Binder design notes: a 66-residue minibinder against a flavodoxin domain

The target was a flavodoxin domain-containing protein from Eubacteriales; domains of this family typically bind a flavin cofactor and take part in electron transfer. Every structure and every binding outcome described here came from a prediction model, and none was measured in the laboratory.

The target sequence: MKPTAIVYTSNTGKTERYARMLSNELSIPAYSISQAKKSLEKGADIIYMGWLMAATVKDLPKANKKYNVCAVCGVGLCPTGEMLSEVRSAARIPDNIPLFTVQGGMDKEKLKGVYAIMIKMLIKMVSSKKDKTEGDVAMLDLLLKGGDYVCKENLLSVIEWYNKE

The starting binder: SELEEAREFLEELRAGRYDELPPESREALERVLRRYIENAGEPDNEAYFRDARRLVFNLEGIEEES

Folding the sequences together gives this model.
Amino acid sequence: MKPTAIVYTSNTGKTERYARMLSNELSIPAYSISQAKKSLEKGADIIYMGWLMAATVKDLPKANKKYNVCAVCGVGLCPTGEMLSEVRSAARIPDNIPLFTVQGGMDKEKLKGVYAIMIKMLIKMVSSKKDKTEGDVAMLDLLLKGGDYVCKENLLSVIEWYNKE
Amino acid sequence: SELEEAREFLEELRAGRYDELPPESREALERVLRRYIENAGEPDNEAYFRDARRLVFNLEGIEEES
Repeated sequence: MKPTAIVYTSNTGKTERYARMLSNELSIPAYSISQAKKSLEKGADIIYMGWLMAATVKDLPKANKKYNVCAVCGVGLCPTGEMLSEVRSAARIPDNIPLFTVQGGMDKEKLKGVYAIMIKMLIKMVSSKKDKTEGDVAMLDLLLKGGDYVCKENLLSVIEWYNKE
Repeated sequence: SELEEAREFLEELRAGRYDELPPESREALERVLRRYIENAGEPDNEAYFRDARRLVFNLEGIEEES
């Protein structure tokens, strides 16, 4: 079944930026989850995009209750395509549902209180690994510098999947 | 020490000091801290580093200012 809409949940705007890019590439509308209540019928075939939290996808359970989620795209800090098994497990995404992860970013200047402490502790934990992979080095660099990695090229796997439906 | 800092942070987390965090983030952070404390001195514990990576995913979208 080919999705006819994108439904998304965004916090810092990076997921929304990806949803708008994907909407343009696929020529289907994108709605926030609140807008979708007014614009989409129950059971509509959708791509769901949400930001990642503890490898779970924000509001995915709400989307699953209302719509037929044909594919899930998680927006997070790790490089595009990483953490797929962790997200699938934590978000309880069935093996037959395509899952994509894309790199969004972190605004280091906006970190407050406990989030700043969490980043400090993560830097220490990742730095202590003796045989770092390229992914570990990239994660450490992101934790140290922050950044904005939203780009259309990170959506290529989602676009290719959609075009094969 | 890093271990003492981790234990202190875990105590603060359990005492409700950081209840502004989403529940899923608090659970992930507790899991990472517990594993760090339990596996102190274990080199290259992949489960531990996988849990730290999950916490990184928690940070996307934390701050949005209007």

The starting binder was a small protein of three helices joined by loops, with many glutamates and arginines on its surface. The model could not place it on the target with any confidence, so no contacts can be given for it. Each round below changed one to three residues of the best design so far, and a change was carried forward only if the new design was predicted to bind better.

The first round combined three mutations: E2L near the start of the chain, Y18F in the loop after helix 1, and R53N in helix 3. What the old residues touched was unknown, since the complex had no reliable pose. The trio was predicted to be tolerated, with affinity about the same, so the starting design was kept. The new version could not be placed reliably either, and the contacts offer no explanation.

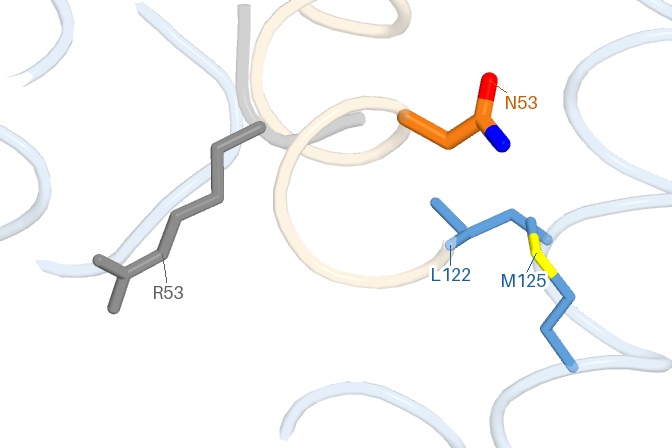
Close-up of the binder mutation R53N, with the old side chain in gray, the new one in orange and the target's L122 and M125 in blue, and the old binder laid onto the new pose. Here and below, any dashes link polar atoms that lie close in one sampled model; the description keeps to bonds found in a majority of the models.

The second round brought S1M at the chain's start, L33F in helix 2 and E60G in the loop after helix 3. Again, the old contacts could not be read. Predicted affinity was higher, and all three mutations were carried forward. M1 now packed against the target's I117, K120 and M121, F33 against its I117 and M121, and the backbone of G60 hydrogen-bonded with that of the target's L52. The two larger hydrophobic side chains probably suited this greasy surface, but the three changes were not separated.

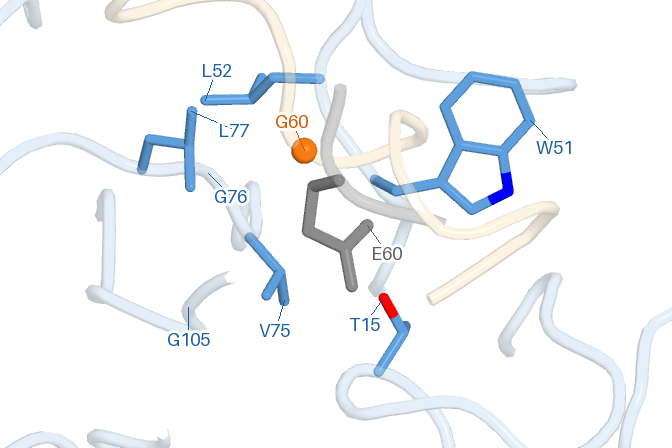
Close-up of the binder mutation E60G, with the target's T15, W51, L52, V75, G76, L77 and G105 drawn.

Next came Y36E, D44L and E65N. Y36, in helix 2, had packed on the target's M121 and K124; D44, in a loop, had no lasting contact; E65, near the chain's end, only grazed the target's W51. The modelled interaction got weaker, and the best design so far stood. None of the three new residues could be placed with confidence. Swapping an aromatic ring for a charged side chain beside a methionine may have contributed.

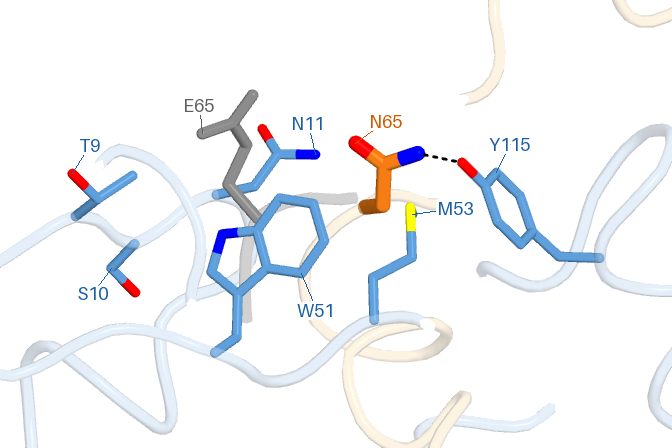
Close-up of the binder mutation E65N, with the target's T9, S10, N11, W51, M53 and Y115 drawn.

The fourth round resized three hydrophobic residues: F33M, V56I and I62V. F33 had packed on the target's I117 and M121, V56 in helix 3 on its L122 and M139, and I62 in the final loop on its M106, L111 and Y115. The set was expected to reduce affinity and was dropped. M33 kept only M121, I56 just brushed L77, and V62 kept only L111. A new salt bridge from the binder's E2 to the target's K124 did not make up for this. The likeliest reading is a poorer fit to the hydrophobic surface, with no way to apportion the blame.

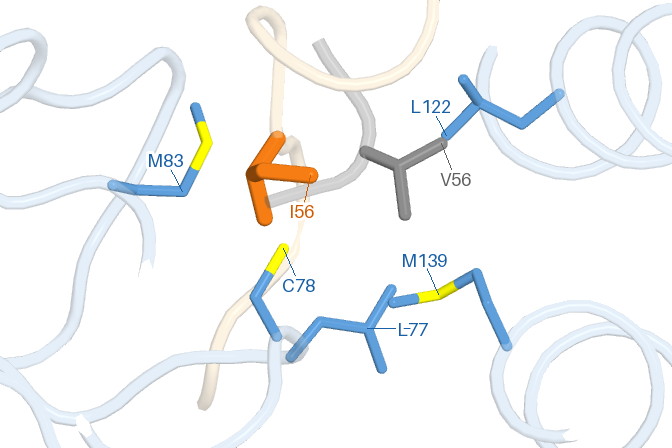
Close-up of the binder mutation V56I, with the target's L77, C78, M83, L122 and M139 drawn.

F57W was then tried alone. F57, in helix 3, had packed on the target's C78 and M83. The mutation was predicted to be advantageous, and W57 was carried forward. The tryptophan reached L77, C78, P79, M83, M139 and L142 of the target, and its backbone hydrogen-bonded with that of C78. The pose shifted as well, costing the binder's E5 its salt bridge with the target's K120. The larger aromatic surface probably accounts for the gain.

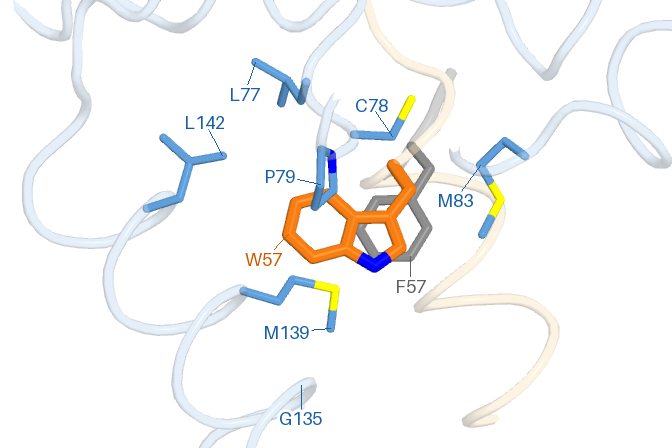
Close-up of the binder mutation F57W, with the target's L77, C78, P79, M83, G135, M139 and L142 drawn.

Another single change followed, E63S in the final loop. E63 had formed a salt bridge with the target's K14, a side-chain hydrogen bond to the backbone of D107, and packing against D107 and K110. Predicted affinity was much lower, and E63 stayed. S63 packed only on the target's M106, while W57 lost its backbone bond with C78 and the binder's R54 its salt bridge with E86. Serine has no charge to offer a lysine, which may be part of the cause.

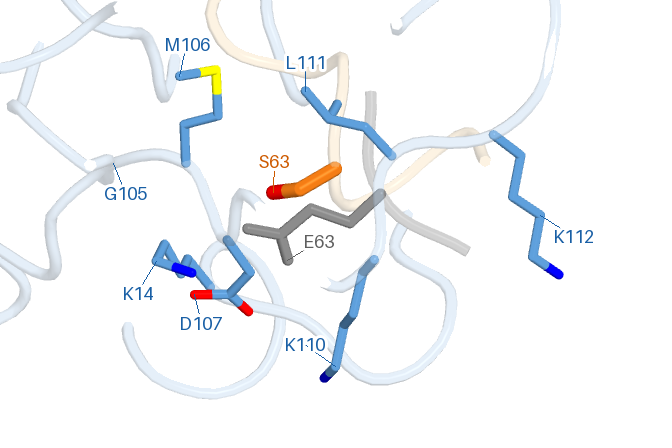
Close-up of the binder mutation E63S, with the target's K14, G105, M106, D107, K110, L111 and K112 drawn.

Round seven joined E46F, L55V and E64R. In helix 3, E46 had made a salt bridge with the target's K129 and L55 had packed on its L122; in the final loop, E64 had paired backbone to backbone with K110 and packed on K112. The modelled interaction weakened, so the trio was set aside. F46 and V55 made no lasting contact, while R64 packed on the target's T12 and hydrogen-bonded to N11 through its backbone. Losing the negative charge opposite K129 is one plausible factor among several, as the pose also moved.

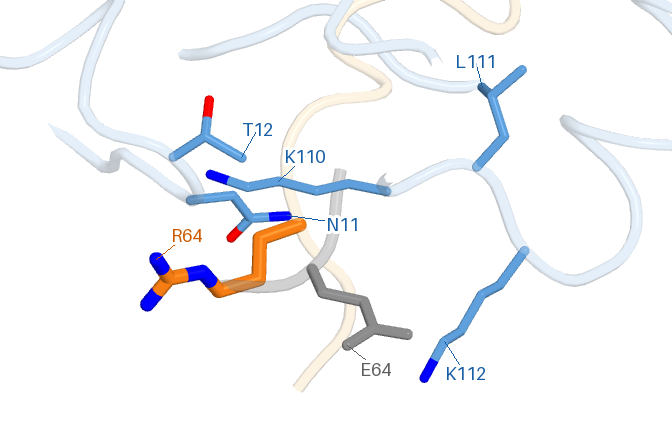
Close-up of the binder mutation E64R, with the target's N11, T12, K110, L111 and K112 drawn.

E46D and F49Y were tested together, both in helix 3. E46 bridged to the target's K129, and F49 packed on its M125, V126 and K129. This pair was expected to reduce affinity, and neither change was kept. D46 made no lasting contact, and Y49 only skimmed M125, V126, S128 and K129. Aspartate is shorter than glutamate, so it may not have reached the lysine, though the pose shifted too.

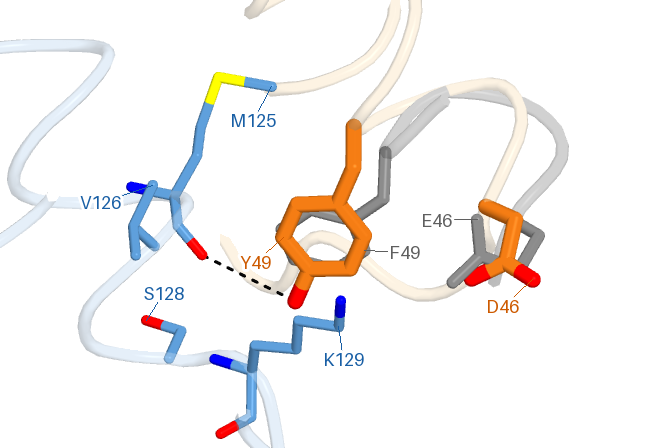
Close-up of the binder mutations F49Y and E46D, with the target's M125, V126, S128 and K129 drawn.

The ninth round altered the first half of the binder with M1W, E5K and E20A. M1 had packed on the target's K124 and M125, E5 in helix 1 had packed on and formed a salt bridge with K124, and E20 in a loop had packed on V114. The combination was predicted to be severely damaging and was rejected. W1 moved to I117 and M121, with a backbone hydrogen bond to K124; K5 and A20 made no lasting contact. Reversing the charge at position 5 probably set lysine against lysine, but the other two changes may have mattered as much.

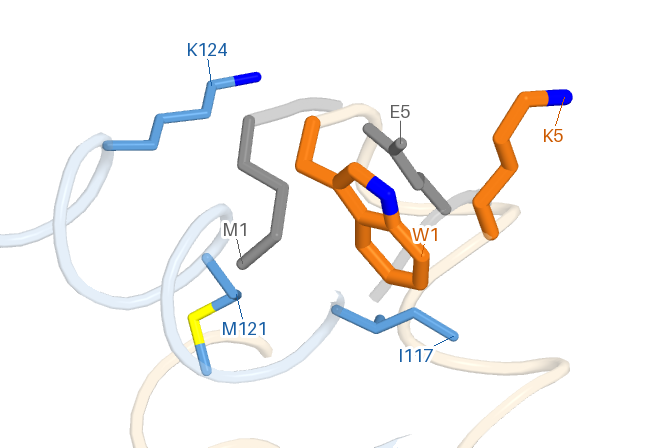
Close-up of the binder mutations M1W and E5K, with the target's I117, M121 and K124 drawn and the old binder laid onto the new pose.

P43L and L59Y, both in loops, made up the tenth round. P43 had lightly touched the target's S128, K129 and K130; L59 had packed on L77 and M118 and paired backbone to backbone with L77. Predicted affinity was lower, and the best design so far was unchanged. L43 packed on the target's M125, but Y59 lost its packing and its backbone now paired with L52 instead. A bulkier, more polar ring may fit poorly where leucine had sat, though the whole pose shifted.

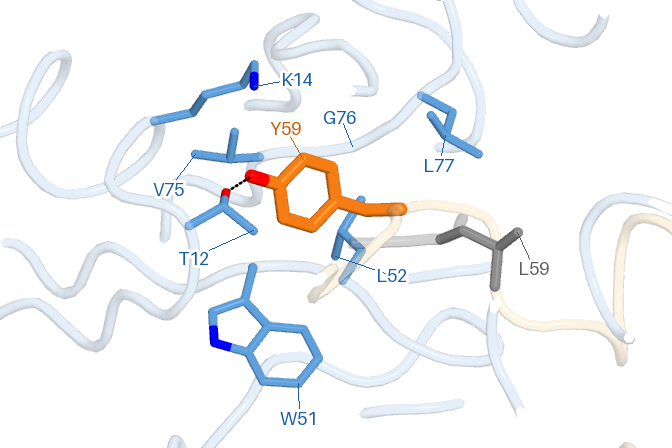
Close-up of the binder mutation L59Y, with the target's T12, K14, W51, L52, V75, G76 and L77 drawn.

In the next round E46D stood alone, replacing the glutamate that bridged to the target's K129. The modelled interaction became much weaker, and E46 was retained. D46 only grazed K129, and W57 no longer packed on the target's L142. The side chain, shorter by one carbon, probably could not hold the salt bridge. Why the drop was larger than when F49Y came along is not clear from the contacts.

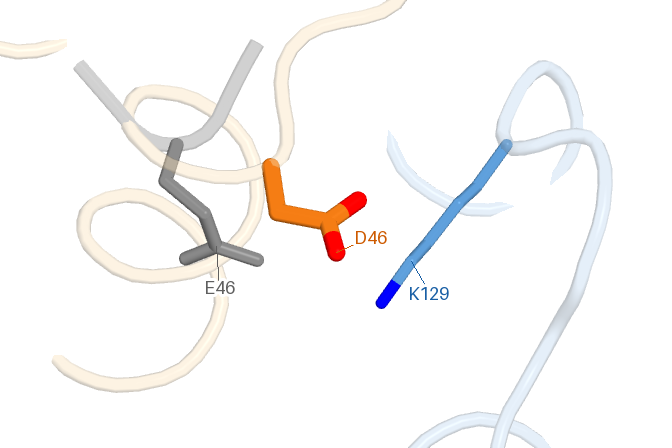
Close-up of the binder mutation E46D, with the target's K129 drawn.

E63N and E65L then changed the final loop. E63 held its salt bridge with the target's K14 and its contacts with D107 and K110, while E65 packed on N11. Together they were predicted to be damaging, and both were discarded. N63 kept the side-chain hydrogen bond to D107's backbone and its packing there, but not the link to K14. L65 gained the target's M53 and Y115, and W57 lost its backbone bond with C78. The missing charge opposite K14 may have outweighed the new hydrophobic contact.

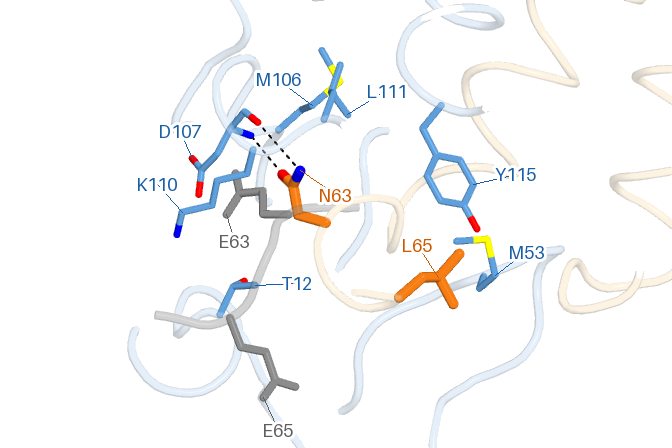
Close-up of the binder mutations E63N and E65L, with the target's T12, M53, M106, D107, K110, L111 and Y115 drawn.

Round thirteen tried Y36H, G60V and E64D. Y36 had packed on the target's M125, G60 had paired with L52 through its backbone, and E64 had paired with K110 in the same way and packed on K112. Affinity was expected to fall sharply, and nothing was carried over. The new complex had no trustworthy pose, so its contacts cannot be read. Valine's added bulk at position 60 may have disturbed the pairing with L52, but this remains a guess.

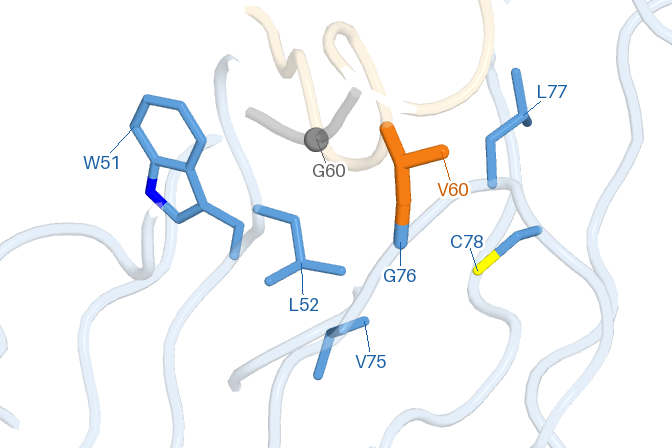
Close-up of the binder mutation G60V, with the target's W51, L52, V75, G76, L77 and C78 drawn.

F9L in helix 1 was paired with F49Y in helix 3. F9 had packed on the target's M121, and F49 on its M125, V126 and K129. The modelled interaction was weaker, so both phenylalanines remained. L9 had no lasting contact; Y49 hydrogen-bonded to the target's S128 and still packed on K129, but left M125 and V126. Less hydrophobic contact is the probable reason, shared between the two sites.

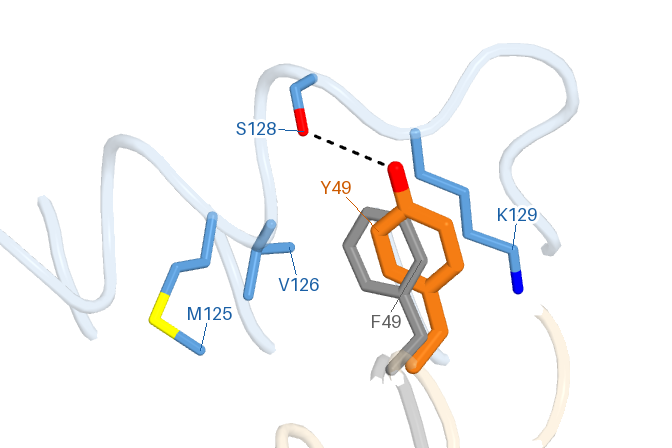
Close-up of the binder mutation F49Y, with the target's M125, V126, S128 and K129 drawn.

The fifteenth round consisted of Y36R, D44Y and G61L. Y36 had packed on the target's M125. D44 had packed on K130 and hydrogen-bonded through its side chain to the backbones of K130 and D131, despite lying near D131's like charge. G61 had just touched W51 and Y115. The trio was predicted to reduce affinity and went no further. R36 made no lasting contact, Y44 packed on S128 and L61 on W51, while the binder's R53 lost its salt bridge with the target's D136. The loss of polar contacts may explain part of the result.

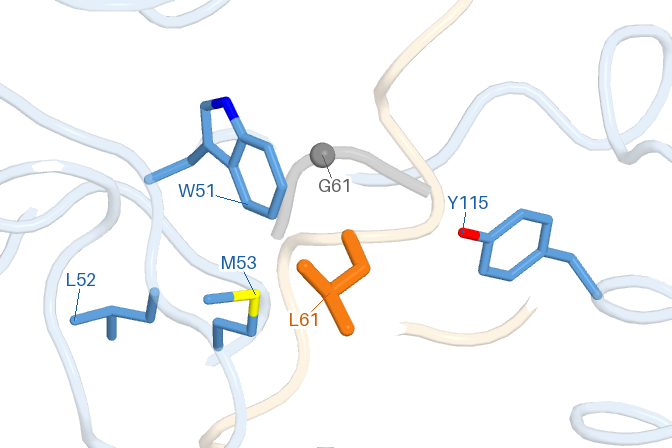
Close-up of the binder mutation G61L, with the target's W51, L52, M53 and Y115 drawn.

N58T, at the end of helix 3, was next combined with E63S, a change already tested alone. N58 had paired with the target's A54 through its backbone and packed on A54, A55 and M83; E63 had its salt bridge with K14 and its contacts with D107 and K110. Predicted affinity was far higher, and both mutations were carried forward. T58 kept its packing, paired with the backbones of both A54 and A55, and added a side-chain hydrogen bond to A55's backbone. S63 lost K14 but hydrogen-bonded through its side chain to D107's backbone and packed on K110. The extra hydrogen bonds around position 58 probably helped; since E63S alone had looked harmful, its effect seems to depend on its surroundings.

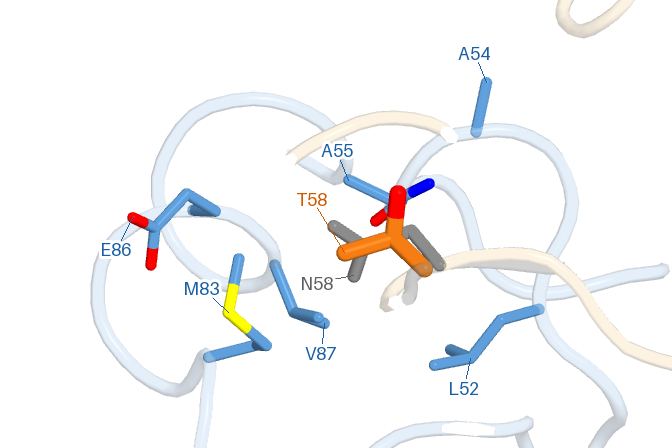
Close-up of the binder mutation N58T, with the target's L52, A54, A55, M83, E86 and V87 drawn.

F49L was tried by itself. F49 now packed on the target's M125 and K129. The mutation was predicted to be strongly damaging, and F49 was kept. L49 still packed on M125 but no longer on K129. Leucine lacks the broad aromatic ring that had covered both residues, which is the likeliest reason.

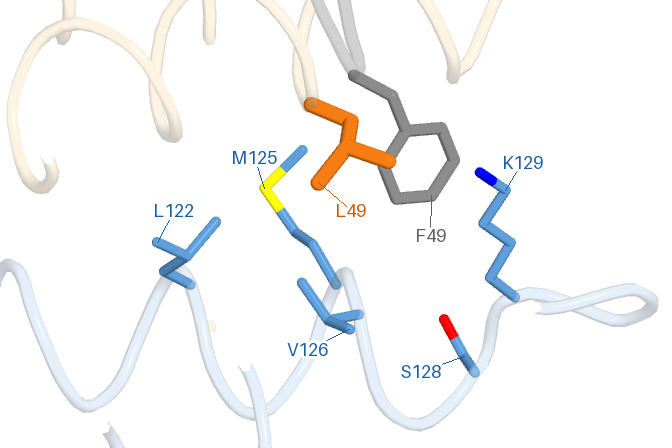
Close-up of the binder mutation F49L, with the target's L122, M125, V126, S128 and K129 drawn.

The following round held E24L, R53K and T58S. E24, in helix 2, had packed on the target's M53 and T56. R53 had packed on M139 and bridged to D136, with K129's like charge close by. T58 had its hydrogen bonds to A54 and A55 and its packing there and on M83. The predicted interaction was far weaker, and all three were turned down. L24 barely met A54 and T56; K53 kept its salt bridge and its packing; S58 lost M83 and the side-chain hydrogen bond. Threonine's extra methyl group may matter at position 58, but E24L could be equally responsible.

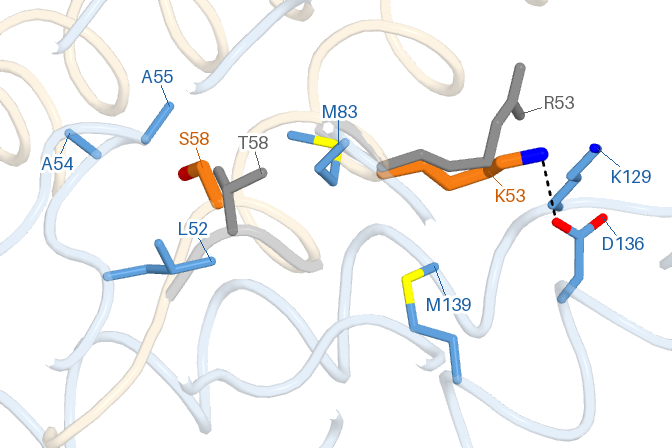
Close-up of the binder mutations T58S and R53K, with the target's L52, A54, A55, M83, K129, D136 and M139 drawn.

W57G and G60E were then made together. W57 had packed on the target's L77, C78, P79, M83 and M139 and paired with C78's backbone; G60 had paired with L52's. A steep loss of affinity was predicted, and the best design so far was left as it was. G57 kept only a backbone bond, now with A54. E60 packed on L52, G76 and L77 and hydrogen-bonded through its side chain to L77's backbone. Glycine has no side chain to replace the tryptophan's wide contact, which probably cost more than E60 gained.

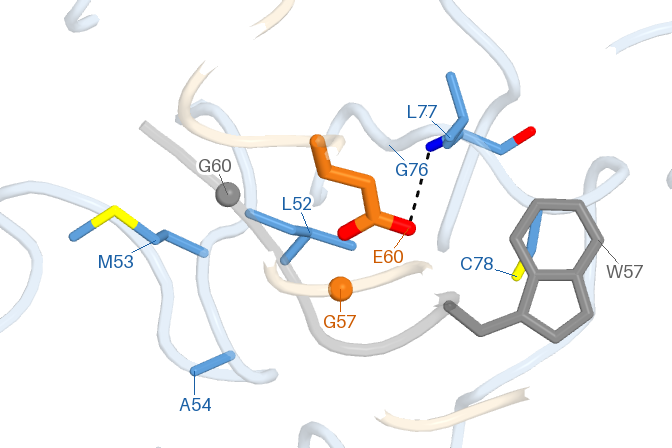
Close-up of the binder mutations W57G and G60E, with the target's L52, M53, A54, G76, L77 and C78 drawn and the old binder laid onto the new pose.

The overall best was therefore the design from the round with N58T and E63S. It carried S1M, L33F, F57W, N58T, E60G and E63S, and its predicted affinity was far higher than the starting design's.

The final binder: MELEEAREFLEELRAGRYDELPPESREALERVFRRYIENAGEPDNEAYFRDARRLVWTLGGISEES

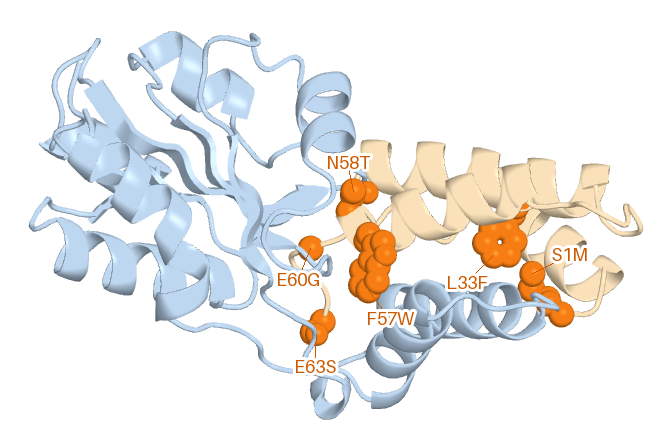
The whole final complex, with the target in pale blue, the binder in pale orange and the side chains that differ from the start shown as orange spheres.

Taken together, the predictions favor a binder that covers this target's hydrophobic surface with large side chains and frames it with well-placed charges and backbone hydrogen bonds. The clearest position is 57, which wants a big aromatic residue against the target's L77, C78, P79, M83 and M139: tryptophan was predicted to beat phenylalanine in a direct test. Position 49 wants phenylalanine over M125 and K129; leucine alone looked harmful, and tyrosine did no better in company. F9, F33 and Y36 serve the nearby I117, M121 and M125, and their replacements all came in losing combinations, so the case for each is weaker.

Position 46 wants glutamate for the target's K129, since even aspartate was predicted to be costly. E5 opposite K124 and R53 opposite D136 follow the same charge logic, with less proof. Threonine at 58 suits the loop at A54 and A55, and glycine at 60 suits the backbone of L52, though neither was tested alone. Serine at 63 is favored only alongside T58, as by itself it looked damaging in the earlier design. The changes to avoid are shortening E46, trimming the aromatic residues at 49 and 57 and, more tentatively, placing a lysine at position 5 or a bulkier residue at position 60.